# Reshaping a minibinder for a nuclear transport factor 2 family protein

Our target is a nuclear transport factor 2 family protein from Mesorhizobium.

Target sequence: MTQTAPLDIATAFTKAWTSHDLEKAASLVADDVVFDGPMQQSTGKKPYLEGLTKLSQDVTGVRMIAAFGDDHQALLMYDLMTKSSGALSCAKHLTISDGKIHSDKLTFDSKKLGSAKPKAN

Starting binder: SDELVRIRLRVRDDGELVRATVLLIEDLNERVVRAIEEGDLESDPQIRGVFAAIEMGSRSARLARKLKRAFLREVRAEMRRRQ

Predicted starting complex, target first:
Amino acid sequence: MTQTAPLDIATAFTKAWTSHDLEKAASLVADDVVFDGPMQQSTGKKPYLEGLTKLSQDVTGVRMIAAFGDDHQALLMYDLMTKSSGALSCAKHLTISDGKIHSDKLTFDSKKLGSAKPKAN
Amino acid sequence: SDELVRIRLRVRDDGELVRATVLLIEDLNERVVRAIEEGDLESDPQIRGVFAAIEMGSRSARLARKLKRAFLREVRAEMRRRQ
């Protein structure tokens, strides 16, 4: 096994930053990473890690729901427990090559009690 | 359990072989098995999350449907291997 699969990179990255191991998280990010979130966008590893560090300080836990990946990408669905905003329902698309994350597209919704959509009956 | 379950998917879409992997964060426990066997898939949060992730990672609804079907087929096969 000479290369780590994108899904494994993505899950290791998520475990690292949500448990405040920012050195490990940084080691999995490419210098040219592009971030596209609902409230901010950045290009380059430095601003990406600055934002991630601030978010990590607010995080108290993570509940992974599902992870999917192929040879080039990973999709993560997770609930992020935060001090400031409670639970955030997150979806993240990562592109990964050479063991490093090159793009991170984040979506989230502030998940509130009672906001589940009705089932189609 | 410490052991993660990898579900490897292979489907053809427009003549192309698509390969993907799902990592089951929760092992194949009785709750997941029951949801699959009884067809109550939306009751299980891991299955809902997998389906959502497949939909987000697929270039078309057709591919997503193929991958979801393949996922269920492969999970059932894994359940049989564990018996």

Every structure and binding outcome here is predicted by computation, and none is measured in an experiment.

## Round 1: R19K and T21F

We begin with R19K and T21F, in the binder's second strand, and the variant ranks far worse than the starting design. Originally, R19 grazes target D70 and D71, while T21 rests against target L7 and shares a backbone hydrogen bond with target G69. The variant has no reliable placement on the target. Perhaps phenylalanine crowds the paired backbones, but we cannot separate the two substitutions. The starting design remains the current lead.

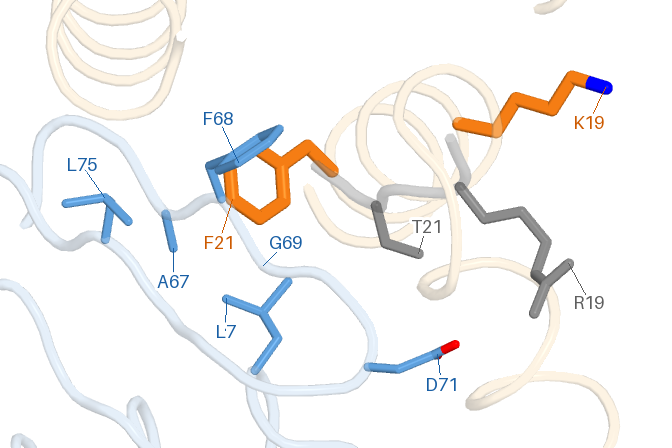
T21F and R19K overlaid on the earlier pose near target L7, G69 and D71, with old side chains gray, new ones orange and target residues blue. Each close-up shows one of several predicted models, with close polar atoms joined by dashes; the text goes by what most predictions agree on, which may be fewer bonds.

## Round 2: A20H and M56Y

With A20H and M56Y, the design ranks worse than the current lead. Binder A20, in the second strand, lies against target F68, and M56, in the second helix, meets target L75 and A91. Both nonpolar side chains give way to rings bearing polar atoms, which may fit these greasy surfaces poorly. The new pose is too uncertain to tell us.

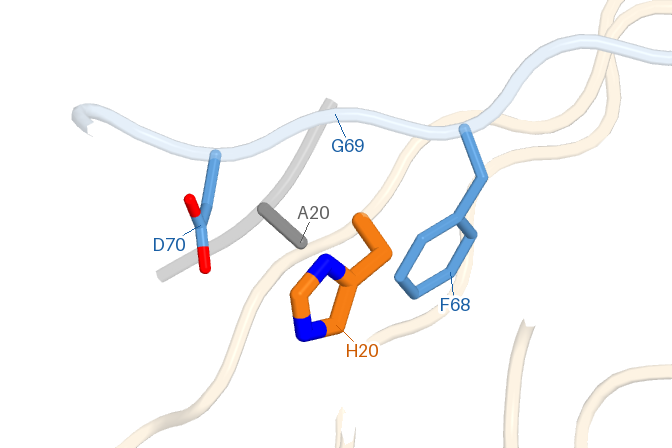
A20H beside target F68, G69 and D70.

## Round 3: A20R and A53M

Next come A20R and A53M, which rank far worse. Arginine puts a long, charged chain where A20 meets target F68. Methionine enlarges A53, a second-helix residue that only brushes target F68, L75 and M77. No dependable pose emerges. Crowding at position 20 is plausible, and it could mask whatever methionine does alone.

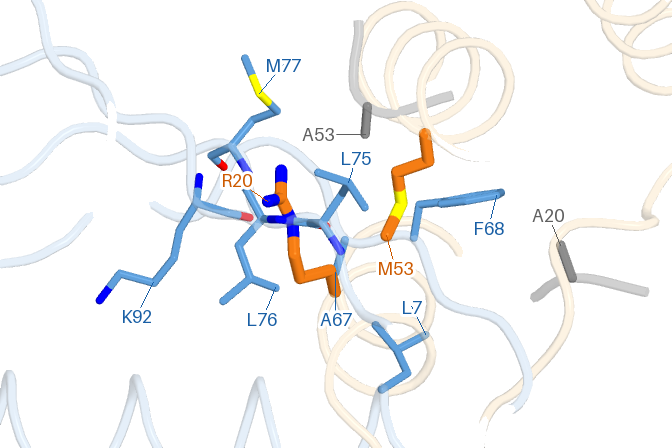
A20R and A53M superimposed on the earlier pose, near target F68, L75 and M77.

## Round 4: A20E and V22L

Pairing A20E with V22L also ranks far worse. In the current lead, second-strand V22 makes glancing contact with target L7, A67 and F68, and the variant cannot be placed with confidence. Both charges have now fared badly at binder position 20, suggesting that target F68 prefers a small, nonpolar neighbour, although each came with another substitution.

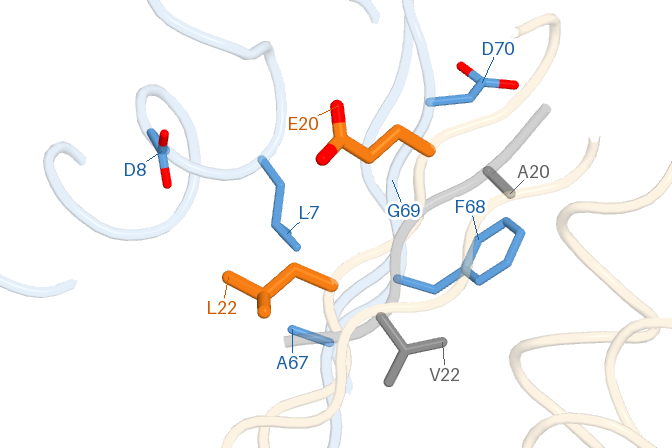
V22L and A20E with target L7, A67, F68 and D70.

## Round 5: A20H, L23M and I25L

Three second-strand substitutions, A20H, L23M and I25L, together rank worse. Before the change, A20 touches target F68, I25 touches target M64, and L23 leans on target L7 while pairing its backbone with target A67. Afterwards, the pose is uncertain. Methionine and leucine preserve the hydrophobic character, so their shapes, or the histidine, may be the difficulty.

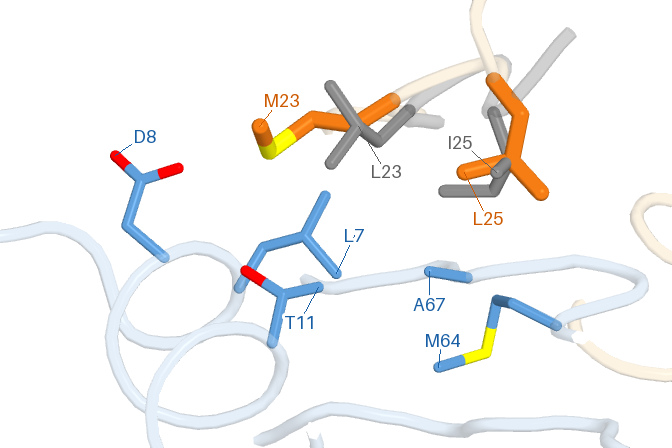
L23M and I25L laid over the earlier pose, near target L7, M64 and A67.

## Round 6: T21W and G49Y

The ranking is far worse for T21W with G49Y. Tryptophan replaces the threonine beside target L7 and G69. Tyrosine replaces a second-helix glycine that skims target I65, A66 and M77. We have no trustworthy new contacts to inspect, but either large ring could hold the binder away from a surface it previously approached closely.

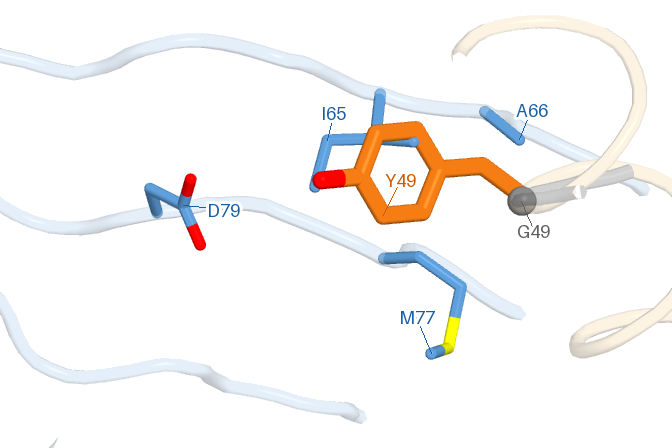
G49Y overlaid on the earlier pose beside target I65, A66, M77 and D79.

## Round 7: V22M and V50L

Now we take V22M and V50L, and the result ranks far worse. Binder V22 lightly touches the target around A67 and F68, while V50, in the second helix, sits against target A66. Both replacements are hydrophobic but longer, and no clear pose results. Extra reach may be unwelcome so near the target strand.

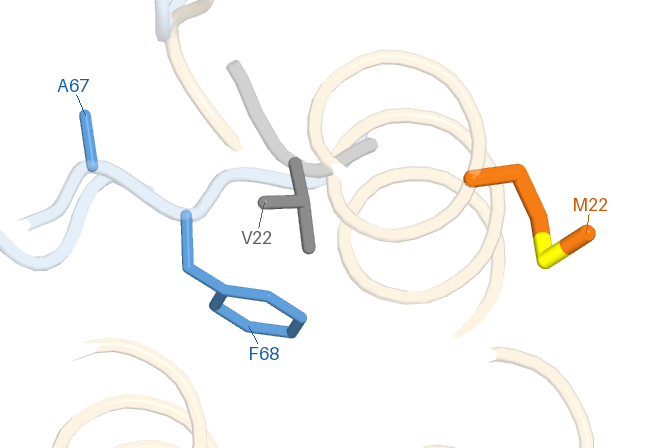
V22M placed on the earlier pose next to target A67 and F68.

## Round 8: A20M, T21F and Q46F

Combining A20M, T21F and Q46F ranks far worse. The first two enlarge the binder where it meets target F68, L7 and G69. The third adds a ring in the second helix, where Q46 grazes target I65 and A66. The variant's placement is unresolved. Both designs containing T21F have fared badly, which casts suspicion on it without isolating it.

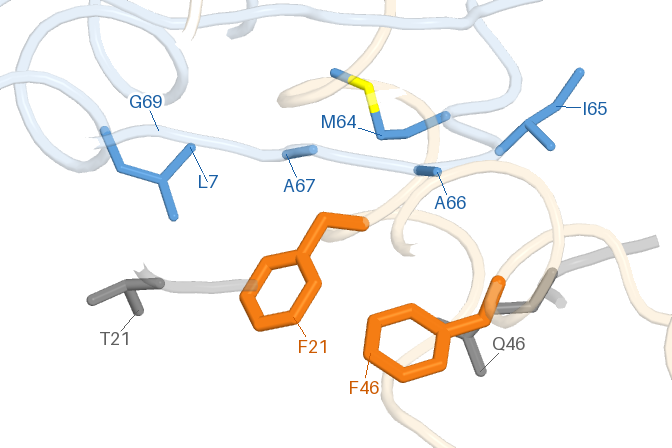
T21F and Q46F superimposed on the earlier pose, with target L7, I65, A66 and G69.

## Round 9: T21L and I54M

T21L with I54M ranks far worse as well. Leucine adds bulk at the residue whose backbone bonds to target G69. Methionine replaces the branched second-helix isoleucine resting on target F68 with a more flexible chain. Without a reliable pose, crowding in the strand and looser packing from the helix both remain possible.

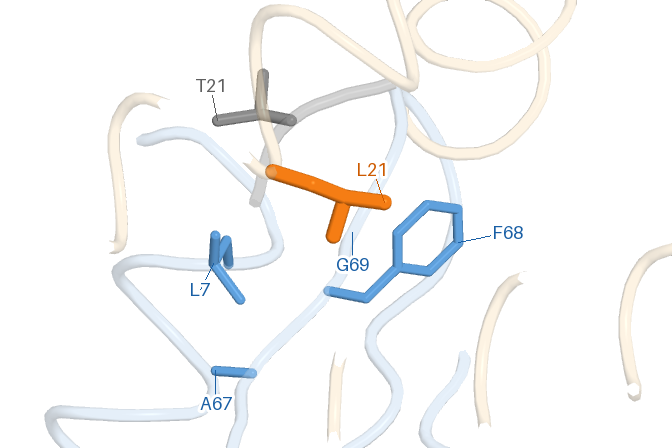
T21L laid over the earlier pose near target L7, A67, F68 and G69.

## Round 10: R19L and E42R

The design carrying R19L and E42R ranks worse. Binder R19 has only slight contact with target D70 and D71, but leucine removes a positive charge that may complement those acids. E42R reverses a charge in a binder loop with no consistent target contact. The new pose is uncertain, and the contacts alone do not explain the result.

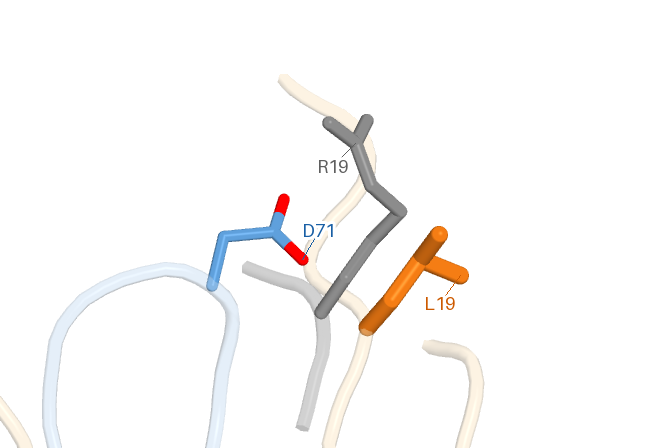
R19L beside target D71.

## Round 11: M56W and G57N

Changing two second-helix neighbours, M56W and G57N, gives a design that ranks worse. M56 normally covers target L75 and A91, and the backbone of G57 hydrogen bonds to target Q73. Glycine may allow a close approach that asparagine obstructs, or tryptophan may be too large. No convincing pose is available to settle it.

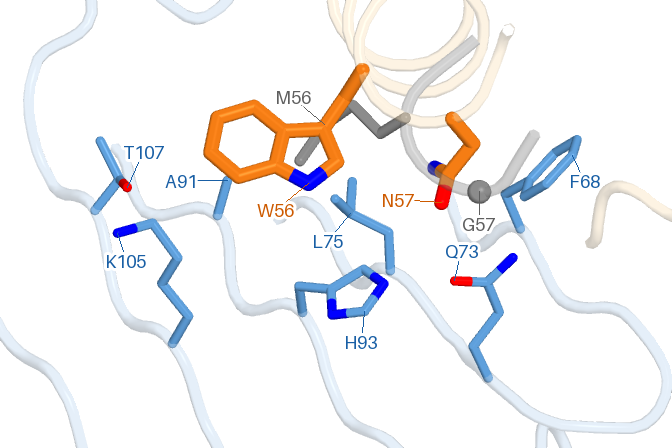
M56W and G57N among target F68, Q73, L75, A91 and H93.

## Round 12: T21S and M56Q

With T21S and M56Q, the design ranks far better. Binder S21 keeps the backbone hydrogen bond to target G69 but gives up threonine's packing against target L7. Binder Q56 still meets target L75, while the contact with target A91 disappears.

These losses do not themselves explain the gain. Serine lacks threonine's methyl group and might let the strands settle together more easily. Glutamine might suit a partly exposed site, offering carbon atoms for packing and an amide to water. We cannot credit either alone, and both go forward in the current lead.

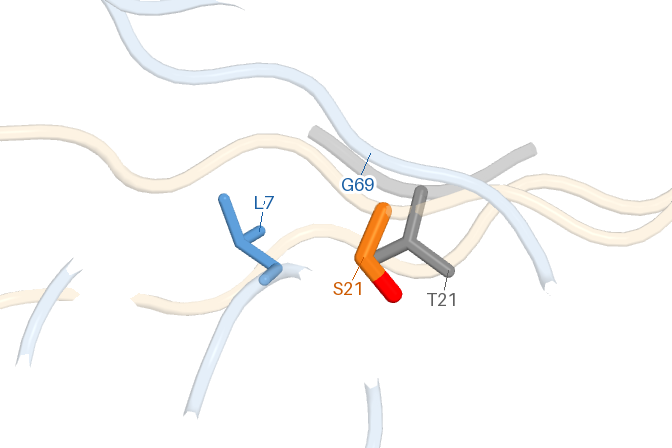
T21S with target L7 and G69.

## Round 13: Q46N, F51L and A53L

Adding Q46N, F51L and A53L, all in the second helix, ranks better. In the design we are modifying, A53 rests only on target F68. Leucine reaches across target A66, A67, F68, L75 and M77, a hydrophobic patch well matched to its branched hydrocarbon chain.

Meanwhile, the shorter N46 still grazes target I65 but no longer A66, and binder position 51 has no persistent target contact before or after. Filling the patch is the likeliest explanation, though A53L is not tested alone. All three substitutions join the current lead.

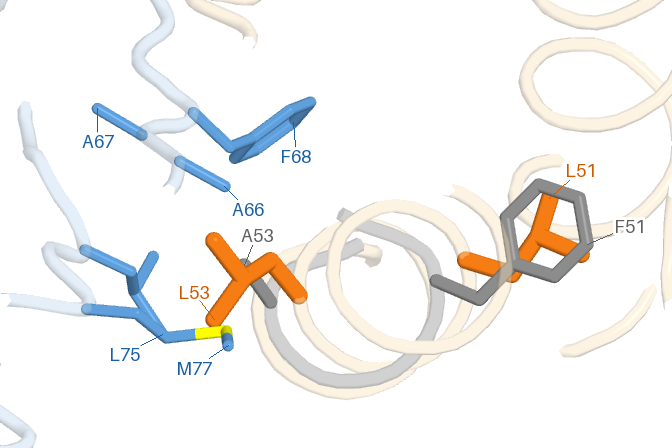
A53L and F51L, shown with target A66, A67, F68, L75 and M77.

## Round 14: L24F, L53E and G57S

L24F, L53E and G57S together rank far worse than the current lead. Glutamate brings a charge to the hydrophobic patch that L53 covers, where shedding water would probably be costly. The other substitutions enlarge second-strand L24, which brushes target I65, and G57, whose backbone bonds to target Q73. With no reliable pose, any of them could contribute.

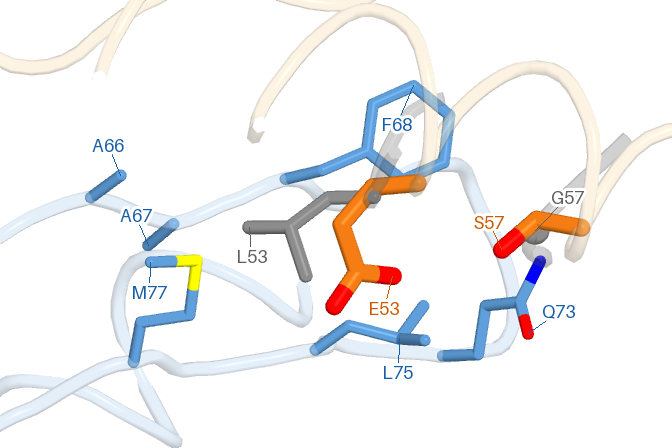
L53E and G57S overlaid on the earlier pose near target F68, Q73, L75 and M77.

## Round 15: L23Y and L53Y

Two tyrosines, L23Y and L53Y, leave the design ranking far worse. Binder L23 nestles against target L7 and A67 and pairs with the A67 backbone, while L53 fills the patch around target L75 and M77. The variant finds no clear placement. A rigid ring tipped with a hydroxyl may be too long or too polar for one or both sites.

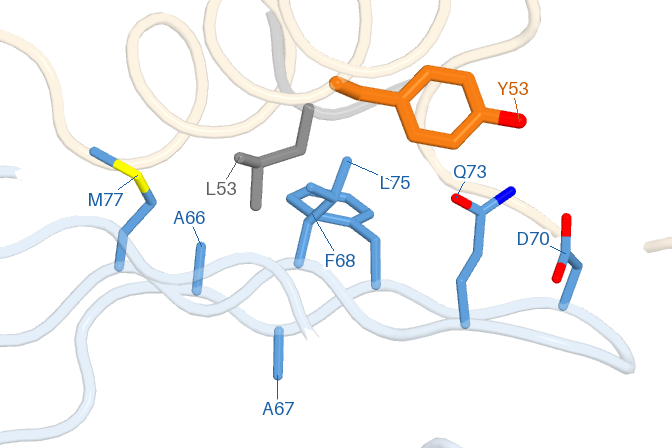
L53Y amid target A66, F68, Q73, L75 and M77.

## Round 16: S21R and L53V

For S21R with L53V, the ranking is again far worse. Binder R21 keeps the backbone bond to target G69 and gains a salt bridge with target D8. However, V53 retains only target F68 and L75, losing A66, A67 and M77. Elsewhere, binder I25 loses its packing against target R63, as does binder Q56 against target L75. Valine seems too short to span the patch, and the new salt bridge does not rescue the combination.

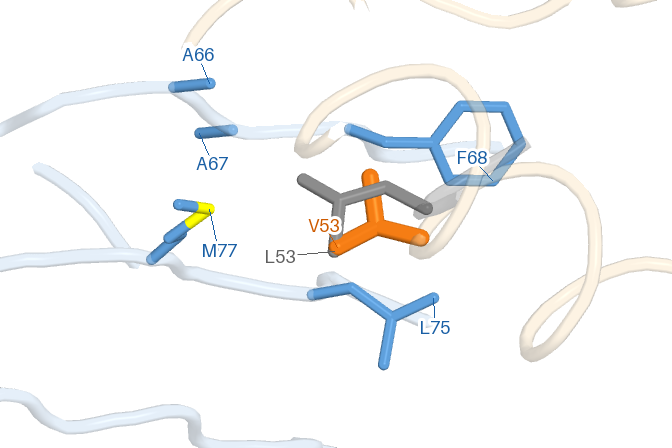
L53V facing target A66, A67, F68, L75 and M77.

## Round 17: R6K, S21M and L23I

We turn to R6K, S21M and L23I, which rank far worse. R6, in the binder's first strand, forms a salt bridge with target D8, and lysine offers the same charge with less reach. S21 and L23 supply backbone bonds to target G69 and A67. Added bulk or shifted branching might disturb that pairing, but the variant's pose is too doubtful to confirm it.

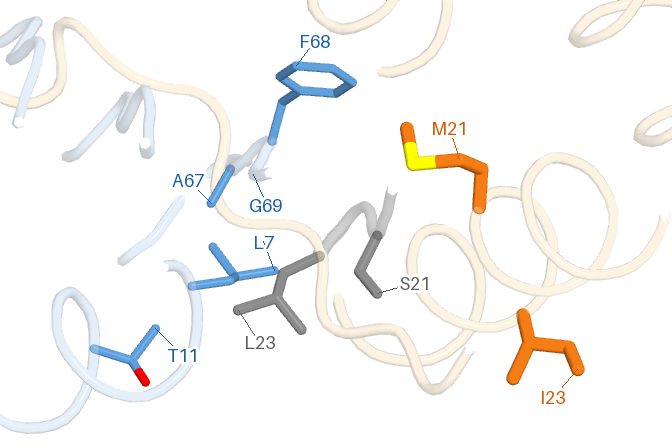
S21M and L23I placed on the earlier pose beside target L7, T11, A67 and G69.

## Round 18: D13F and I25T

The design with D13F and I25T ranks far better. Binder T25 preserves both the packing and the backbone bond with target I65, while dropping isoleucine's contact with target R63. Position 13, in the binder's first strand, makes no lasting target contact in either form.

The surrounding interface shifts too. Binder L24 and V50 gain packing against target A66, and binder N46 against target I65. In exchange, binder R19 loses a salt bridge to target D71, L53 loses target F68, and Q56 loses target L75.

Threonine is smaller than isoleucine and suits a strand, so it may let the binder reseat. F13 might act through the binder's own fold. The contacts cannot distinguish these ideas, and both substitutions enter the current lead.

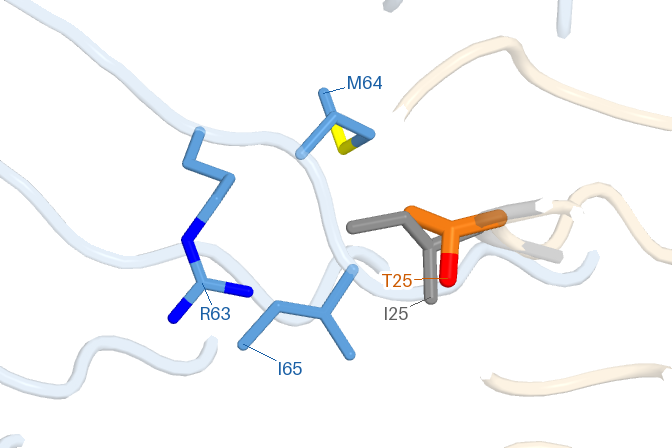
I25T alongside target R63, M64 and I65.

## Round 19: L28D and V50I

L28D with V50I ranks worse. L28, in the binder's first helix, skims target I65 and A66, whereas aspartate makes no sustained contact. I50 meets target A66 as valine does.

Binder R19 regains its salt bridge to target D71, and Q56 returns to target L75. But binder D2 and L24 lose their packing against target R63 and A66, respectively, and T25 loses its backbone bond to target I65. That suggests loosening at this end of the paired strands. Neither substitution is kept.

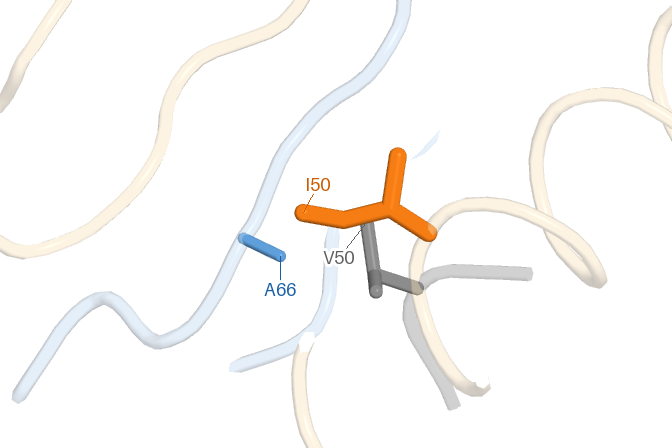
V50I against target A66.

## The resulting design and what this target wants

The best design overall comes from round 18 and ranks far better than the start, with a confidently predicted interface. It carries D13F, T21S, I25T, Q46N, F51L, A53L and M56Q.

Final binder: SDELVRIRLRVRFDGELVRASVLLTEDLNERVVRAIEEGDLESDPNIRGVLALIEQGSRSARLARKLKRAFLREVRAEMRRRQ

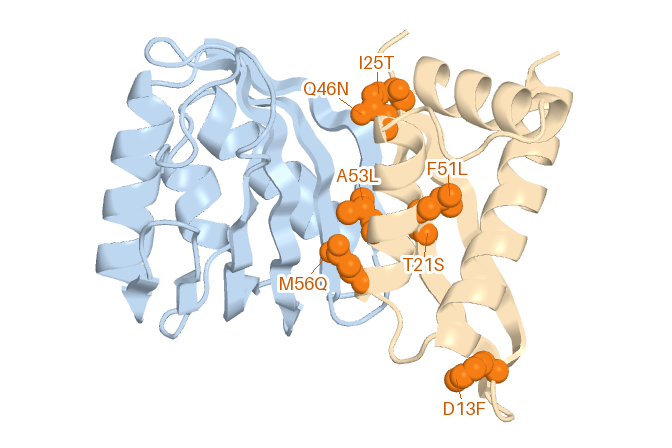
The whole final complex, with the target pale blue, the binder pale orange and side chains that differ from the start as orange spheres.

The predictions favor a binder that pairs backbones with the target, joining binder positions 21, 23 and 25 to target G69, A67 and I65. The preferred side chains are a small serine at 21, leucine at 23 against target L7, and a compact threonine at 25. Nearby, binder R6 complements target D8.

They also favor closely fitted packing across the target's sheet. Binder L53 spans the hydrophobic patch around target L75 and M77, V50 meets target A66, and N46 lies against target I65 and M77. The binder's nonpolar A20, I54 and L67 gather at target F68, while G57 offers its backbone to target Q73.

Because substitutions always come in groups here, individual preferences remain inferences. Still, the predictions argue against enlarging binder positions 20, 21, 22, 49, 50 and 57, placing aromatic rings at 56, or giving 53 a charge, a ring or a shorter chain than leucine. For predicted binding, they favor compact residues where the backbones approach and a leucine where the hydrophobic patch has room.